Antibody Fv edits at the surface of an acyl-CoA thioesterase

The target, an acyl-CoA thioesterase from Acidobacteriota: MSEAATLAAVDGYPFACSIQVRWRDVDALGHVNNAVIVTYLETARAELWRERFGGGTAIPFMVAHLEADYRRQIALDDRVWVGVRVSGLRGARYCFEYRVEANGELAAEAVTVMAHVRPGERRPSRIPDDLRARLSLLTLPADAR

The starting Fv: VH: EVQLQQSGPELVQPGASVKISCKTSGYSFTKFEMHWVKQSHGKSLEWIGGIRPESGETSYKQSFKDKATLTVDKSSSTAYMELNSLTSEDSAVYYCATRRFHYWGQGTLVTVSA VL: DILLTQSPAILSVSPGERVSFSCRASQSIDLRLHWFQQRINGSPRLLIEYAEVLASGIPSRFSGSGSGTDFTLTINSVESEDIADYYCQQKHGDLYTFGSGTKLEIK

Computed backbone of the complex, before any changes:
């Protein structure tokens, strides 16, 4: 599934994932619940893995920590994009940074602290050099100094 | 290259106000919160507050809510902090910082003369 | 309010030594502890985010560890350029606080 628009859909984010807001995502007040927004981050990680790292069901990273800020409510008919970028690739752990937009406006920001996990294992391990190199393509140009 | 260029040193009288600028370039100004930090001579860093340039929304440390006012000018990619009713306790270096403190200005010295 | 207590106030070591800086939070902050370096007459510089994530451009001799309330910054082999003040910082809600700092001196 190639969407050229996903590469430019969220300014400042090298990867972007479109999210279809479903009826089940919306609470009785007509807005997407904050816990559901966290699932949009997971969807974006899965799409990133599929599109940029060859795919497969054995995703090689584990979330060690999540920090999220919710700024604007999301409604059923909103056009939702999740931008993803990488930072902090110098050591054993790194960050995914997220911007969730609804109709082009900031709805949520988040960071997940990531650790590499070999397929089929549960314990963190060193990031393989080829994976680190591919993750580096998702960093901000200014961070690459 | 990311740059946060702050306005120059200020020497001011007690009771006056001062407005410090932080002009930015090399990154997407509206996509990141701008923070302001105080450092009195020989003392630790103290967070003052932050502003989201896209919305204008602000947050302040309680002790600075009546002291500092944060604003932005999106067209010039510039953030501002105004300090009012200055006293000698406001003499400090003031920093701007953005992108979760990855980028810092060079600091602005404010001296409030007796 | 969450307080960050740094100890000791001053560390004095020889070049090449391993040194550790302590930061203790008044309540659990999970992994939300960040480290900064400030050289004399310089701006603060981010070293580590989220206790362990090394920032871009930071030498690998720096590392961080800890979770909950007790956090450590380590320099594996101190170099003369590491003379600086070191601060921990945390975010809780929309509010940020810094620790009191530790000064590193090299003999």
């Amino acid at each position: 599934m190639s969407e050229a628009a996903t590469l430019a859909a969220v300014d400042g984010y090298p990867f972007a994932c479109s999210i279809q807001v479903r009826w089940r995502d919306v609470d009785a007040l007509g807005h997407v619940n904050n816990a559901v927004i966290v699932t949009y981050l997971e969807t974006a990680r899965a799409e990133l893995w599929r599109e940029r790292f060859g795919g497969g069901t054995a995703i090689p990273f584990m979330v060690a920590h999540l920090e999220a800020d919710y700024r604007r409510q999301i409604a059923l008919d909103d056009r939702v994009w999740v931008g993803v970028r990488v930072s902090g690739l110098r050591g054993a752990r790194y960050c995914f940074e997220y911007r969730v937009e609804a109709n082009g406006e900031l709805a949520a920001e988040a960071v997940t602290v990531m650790a590499h996990v070999r397929p089929g294992e549960r314990r963190p391990s060193r990031i393989p050099d080829d994976l680190r190199a591919r993750l580096s393509l998702l960093t901000l140009p200014a961070d690459a100094r | 290259e990311v740059q946060l260029q702050q306005s120059g040193p200020e020497l001011v009288q007690p009771g006056a106000s001062v407005k410090i600028s932080c002009k930015t370039s090399g990154y997407s100004f509206t996509k990141f919160e701008m923070h302001w930090v105080k450092q009195s001579h020989g003392k630790s860093l103290e967070w003052i507050g932050g502003i989201r340039p896209e919305s204008g929304e602000t947050s302040y440390k309680q002790s600075f809510k009546d002291k500092a006012t944060l604003t932005v000018d999106k067209s010039s990619s510039t953030a501002y902090m105004e300090l009012n009713s200055l006293t000698s306790e406001d003499s400090a270096v003031y920093y701007c910082a953005t992108r979760r403190f990855h980028y810092w200005g060079q600091g602005t010295l404010v001296t409030v003369s007796a | 309010d969450i307080l960050l207590t740094q100890s000791p106030a001053i560390l004095s070591v020889s070049p090449g030594e391993r040194v550790s800086f302590s930061c203790r939070a008044s309540q659990s902050i999970d992994l939300r502890l960040h480290w900064f370096q400030q050289r004399i007459n310089g701006s603060p510089r981010l070293l580590i985010e989220y206790a362990e994530v090394l920032a871009s451009g930071i030498p690998s001799r720096f590392s961080g560890s800890g979770s909950g309330t007790d956090f450590t910054l380590t320099i594996n082999s101190v170099e003369s350029e590491d003379i600086a003040d070191y601060y921990c910082q945390q975010k809780h809600g929309d509010l940020y606080t810094f620790g009191s700092g530790t000064k590193l001196e090299i003999k």

The site spans several strands and their neighboring loops. It mixes acidic residues (E67, D69, E97), arginines (R71, R85, R90, R93) and an uncharged patch (C95, V111, V113). Binder residues carry VH or VL and are numbered sequentially along each chain; all others are the target's.

All structures and all effects of edits are inferred by computation, not measured. Each candidate is compared with the template, the best design so far, which stays unless a replacement is stated.

1. VL V53E alters a CDR-L2 valine resting against G88, R93, Y94 and C95. With it in place, the binder is predicted to fall far short of the template. No reliable pose emerges. Despite the nearby arginine, this close-fitting spot probably cannot accommodate a longer, charged side chain.

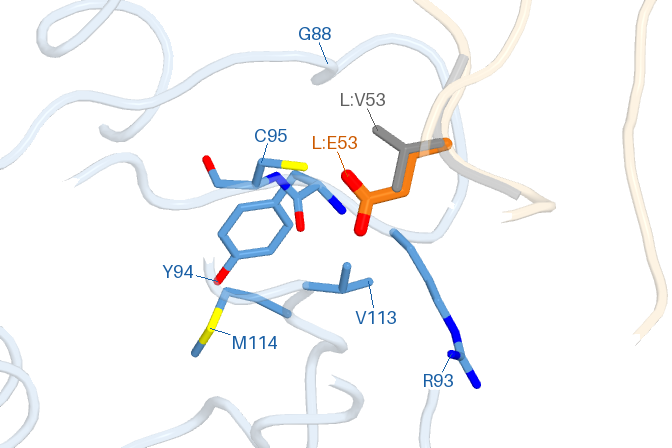
VL V53E, laid onto the earlier pose near G88, R93, Y94 and C95, with the old side chain gray, the new one orange and target residues blue. Throughout, dashed lines are the polar contacts of just the one model drawn; the text goes by what most predictions agree on, which may be fewer bonds.

2. VH S28G removes a CDR-H1 hydroxyl that hydrogen-bonds to D11. Predicted binding afterward is about the same. Glycine makes no lasting contact, so the bond seems to contribute little.

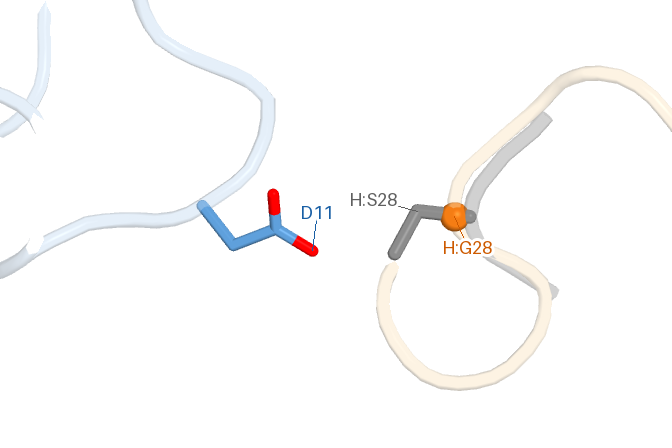
VH S28G beside D11.

3. VL D94Q replaces a CDR-L3 aspartate that forms a salt bridge with R71 and lies near the like-charged D69. The candidate is modelled as a far worse binder than the template. Its placement on the target is uncertain. Losing the attraction to R71 likely outweighs any relief from D69.

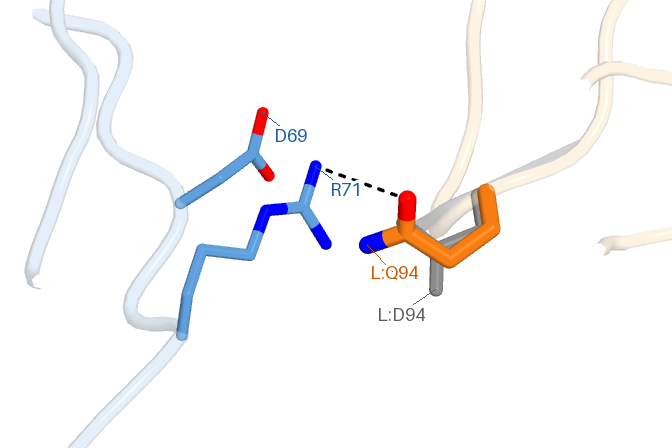
VL D94Q with D69 and R71.

4. VL R32Y changes a CDR-L1 arginine that hydrogen-bonds to H65 and lies against H65 and E67. Set against the template, its computed binding is far inferior. No dependable complex is obtained. A rigid, neutral ring is probably a poor substitute for a flexible cation beside E67.

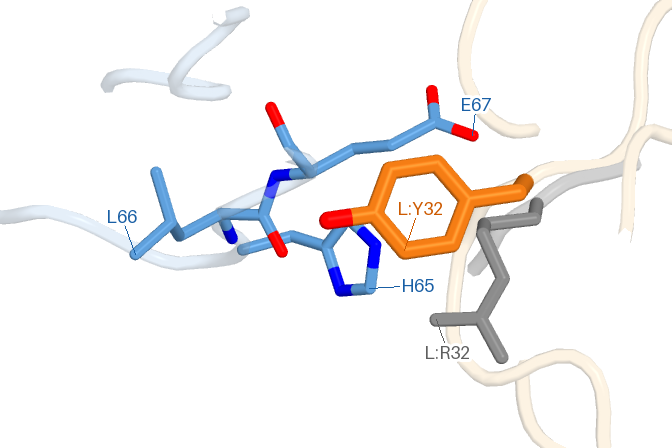
VL R32Y, laid onto the earlier pose near H65 and E67.

5. VL D94N returns to the aspartate paired with R71. The candidate's predicted binding is weaker than the template's. Asparagine only grazes D69 and R71, and VL D30 loses contact with H65. Since this amide preserves aspartate's shape, charge appears to matter, while glutamine's extra length may explain its larger penalty.

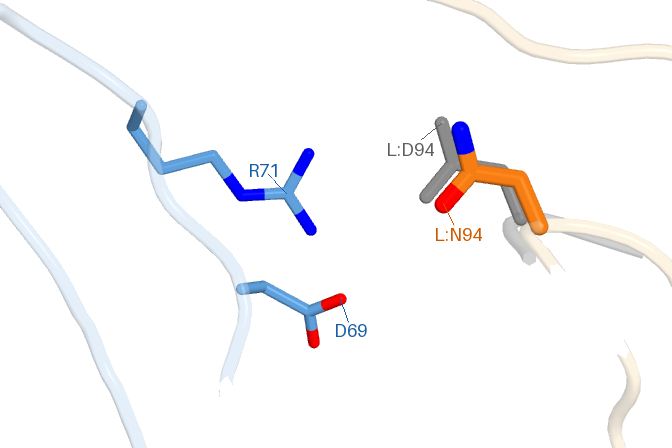
VL D94N with D69 and R71.

6. VL L31Q makes polar a CDR-L1 leucine that leans on A64 and H65. The edit is predicted to strongly disfavor binding. The Fv finds no well-defined position. An amide, which must shed water to pack, plausibly suits this contact less than a hydrocarbon does.

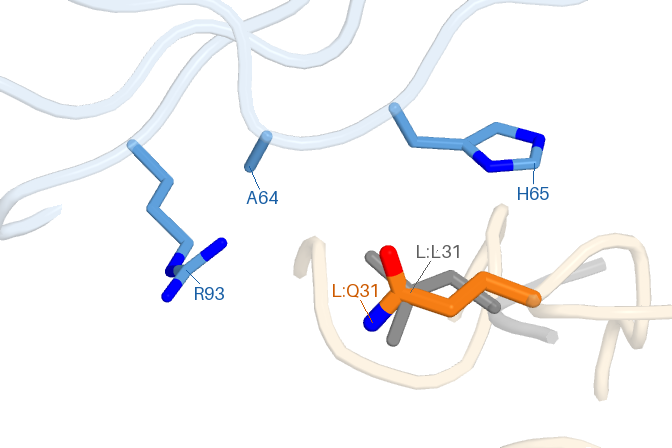
VL L31Q near A64, H65 and R93.

7. VL Y50N shortens a CDR-L2 tyrosine that covers H65, E67, C95, V111 and V113 and hydrogen-bonds to E67. With this edit, the binder is expected to underperform the template by a wide margin. Its pose is unresolved. Asparagine is likely too small to cover the nonpolar patch while reaching E67.

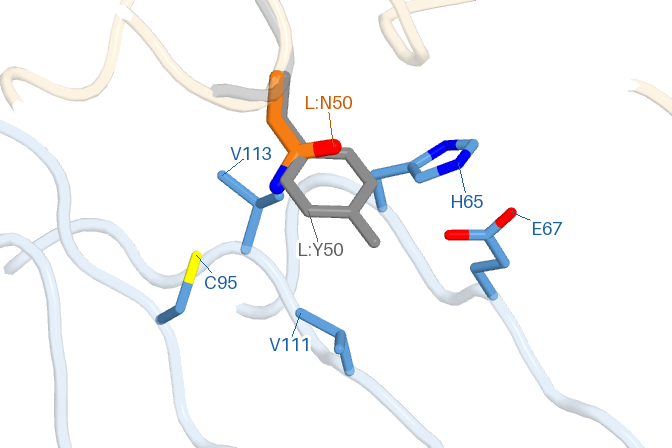
VL Y50N, laid onto the earlier pose near H65, E67, C95, V111 and V113.

8. VH R100N replaces a CDR-H3 arginine that lies along E97 and V111 and pairs with E97, close to the like-charged R85. Modelled binding is then much weaker. No trustworthy arrangement results. The short amide presumably gives up both the salt bridge and the packing of arginine's long stem.

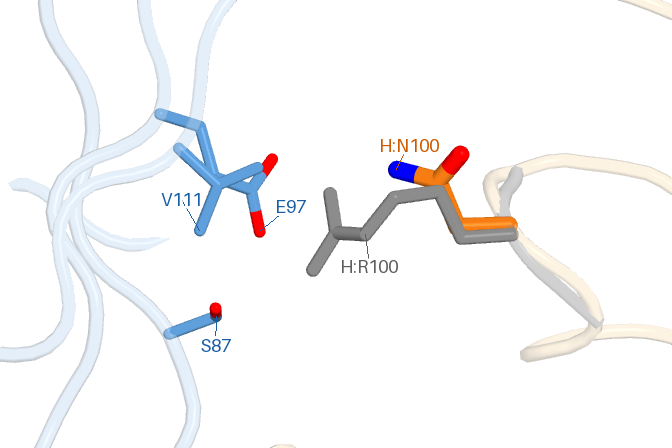
VH R100N, laid onto the earlier pose near S87, E97 and V111.

9. VH R52W exchanges a CDR-H2 arginine whose only noted interaction is its closeness to the like-charged R71. The candidate is predicted to be a far worse binder than the template. It cannot be placed with confidence. The starting contacts do not explain this, though tryptophan's bulk or the lost charge may contribute.

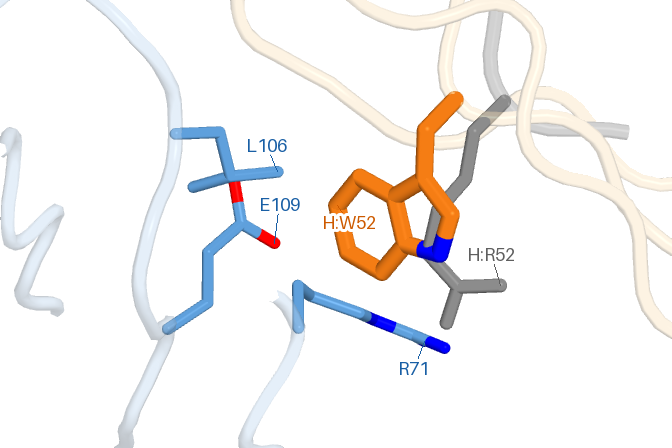
VH R52W near R71, L106 and E109.

10. VL L54E puts an acid in place of a CDR-L2 leucine that touches R90. Compared with the template, its computed binding is superior. Glutamate keeps the contact and adds a salt bridge to R90, the likely source of the gain. This candidate becomes the template.

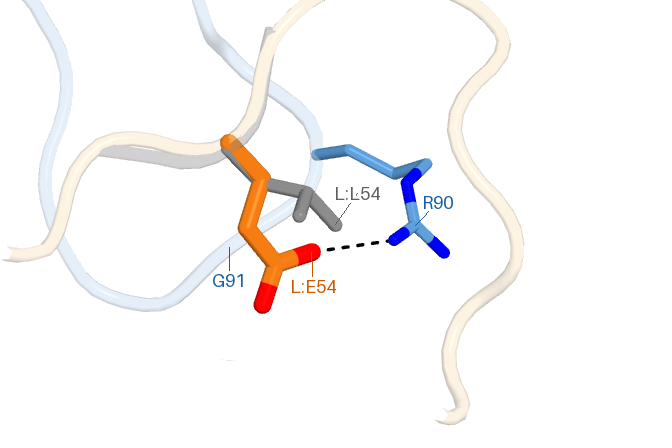
VL L54E beside R90 and G91.

11. VL V53I adds one carbon to the valine seated against G88, R93, Y94 and C95. Predicted binding is far weaker than that of the new template. Isoleucine retains these neighbors except C95. Elsewhere, VH R99 loses its salt bridge with E97 and VL L31 leaves A64. Together with the glutamate result, this suggests little room for anything larger than valine.

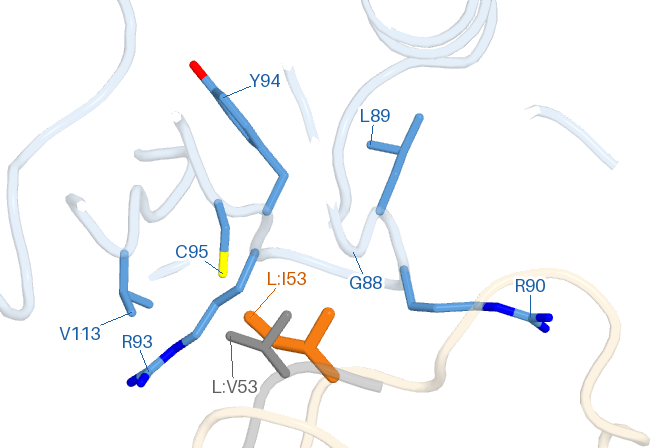
VL V53I among G88, R93, Y94 and C95.

12. VH F32D swaps a CDR-H1 phenylalanine lying against R85 for an acid. The edit is predicted to strongly favor binding. Aspartate forms a salt bridge with R85, and the start of VH settles onto the target's tail: VH E1 meets A144, while VH V2 touches P141 and makes a backbone hydrogen bond with A142. VH R99 gives up its pairing with D143, and VL L31 its contact with A64. The new acid may also offset repulsion between R85 and the CDR-H3 arginines. This candidate becomes the template, carrying VL L54E forward.

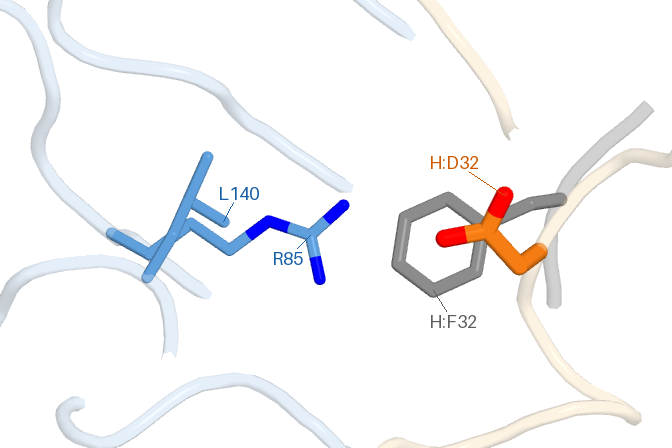
VH F32D near R85 and L140.

13. VL R32L revisits the arginine lying against H65 and E67. With leucine there, the binder is predicted to trail the template badly. Leucine touches the same residues, and hydrogen bonds appear from VH R99 to Y13 and from VL D30 to H65, but VH V2 loses its hold on the tail. As with tyrosine, the missing positive charge near E67 is a plausible cause.

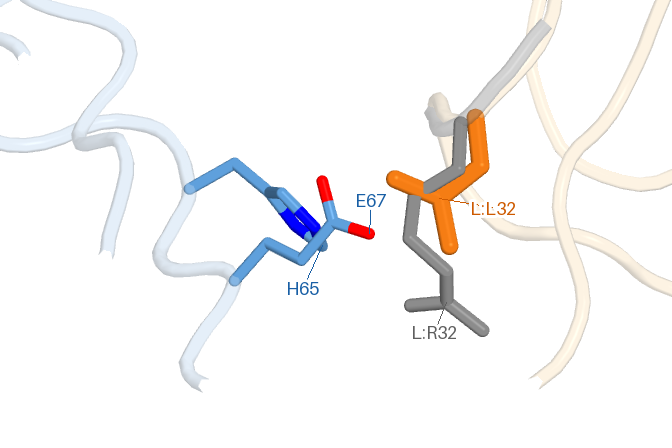
VL R32L with H65 and E67.

14. VH S28G is tried on the current template, where the serine both touches and hydrogen-bonds to D11. Computed binding is again about the same. Glycine has no steady partner, and VH R100 loses a hydrogen bond to S87, while VH Y27 reaches L140 and VL E49 reaches C95. These shifts may balance, or each may matter little. The serine stays.

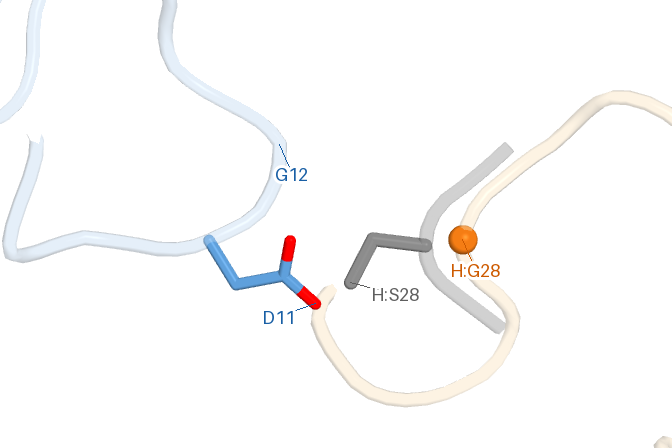
VH S28G beside D11 and G12.

15. VH R52E reverses the charge of an arginine that, in this template, touches L106 and pairs with E109 while still near R71. The candidate is modelled as a much worse binder. Glutamate keeps only the L106 contact; VL K91 also loses its salt bridge with E67, and VL D30 leaves H65. Both replacements tried here remove the cation, suggesting that attraction to E109 outweighs repulsion from R71.

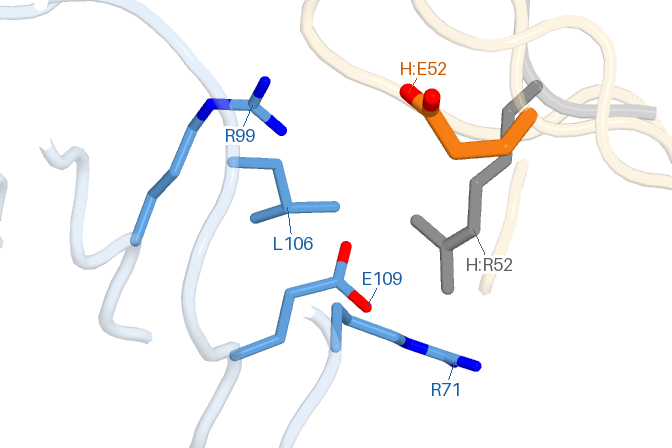
VH R52E near R71, L106 and E109.

The best design combines VL L54E and VH F32D. It is predicted to bind far better than the start, with a confidently modelled interface.

Its sequence: VH: EVQLQQSGPELVQPGASVKISCKTSGYSFTKDEMHWVKQSHGKSLEWIGGIRPESGETSYKQSFKDKATLTVDKSSSTAYMELNSLTSEDSAVYYCATRRFHYWGQGTLVTVSA VL: DILLTQSPAILSVSPGERVSFSCRASQSIDLRLHWFQQRINGSPRLLIEYAEVEASGIPSRFSGSGSGTDFTLTINSVESEDIADYYCQQKHGDLYTFGSGTKLEIK

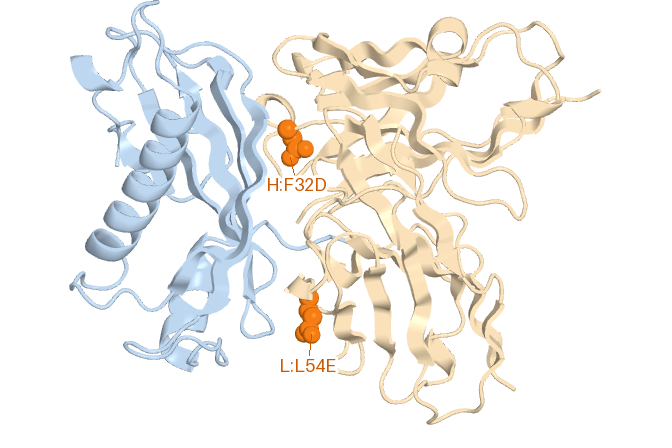
The final complex, with the target pale blue, the binder pale orange and side chains that differ from the start as orange spheres.

For this target, the predictions favor charges matched to individual partners. Acids suit VH 32, VL 54 and VL 94, facing R85, R90 and R71. Arginines suit VH 52, VH 100 and VL 32, beside E109, E97 and E67. Between the charged contacts, the predictions favor tyrosine at VL 50 over C95, V111 and V113, valine at VL 53, and leucine at VL 31 against H65. The serine at VH 28 appears dispensable.

The changes to avoid are neutralizing or reversing those charges, enlarging VL 53, and putting amides at VL 31 or VL 50. The predicted gains come where a hydrophobic side chain already touching a target arginine becomes an acid, but the tight seat at VL 53 shows that a neighboring arginine alone is not enough.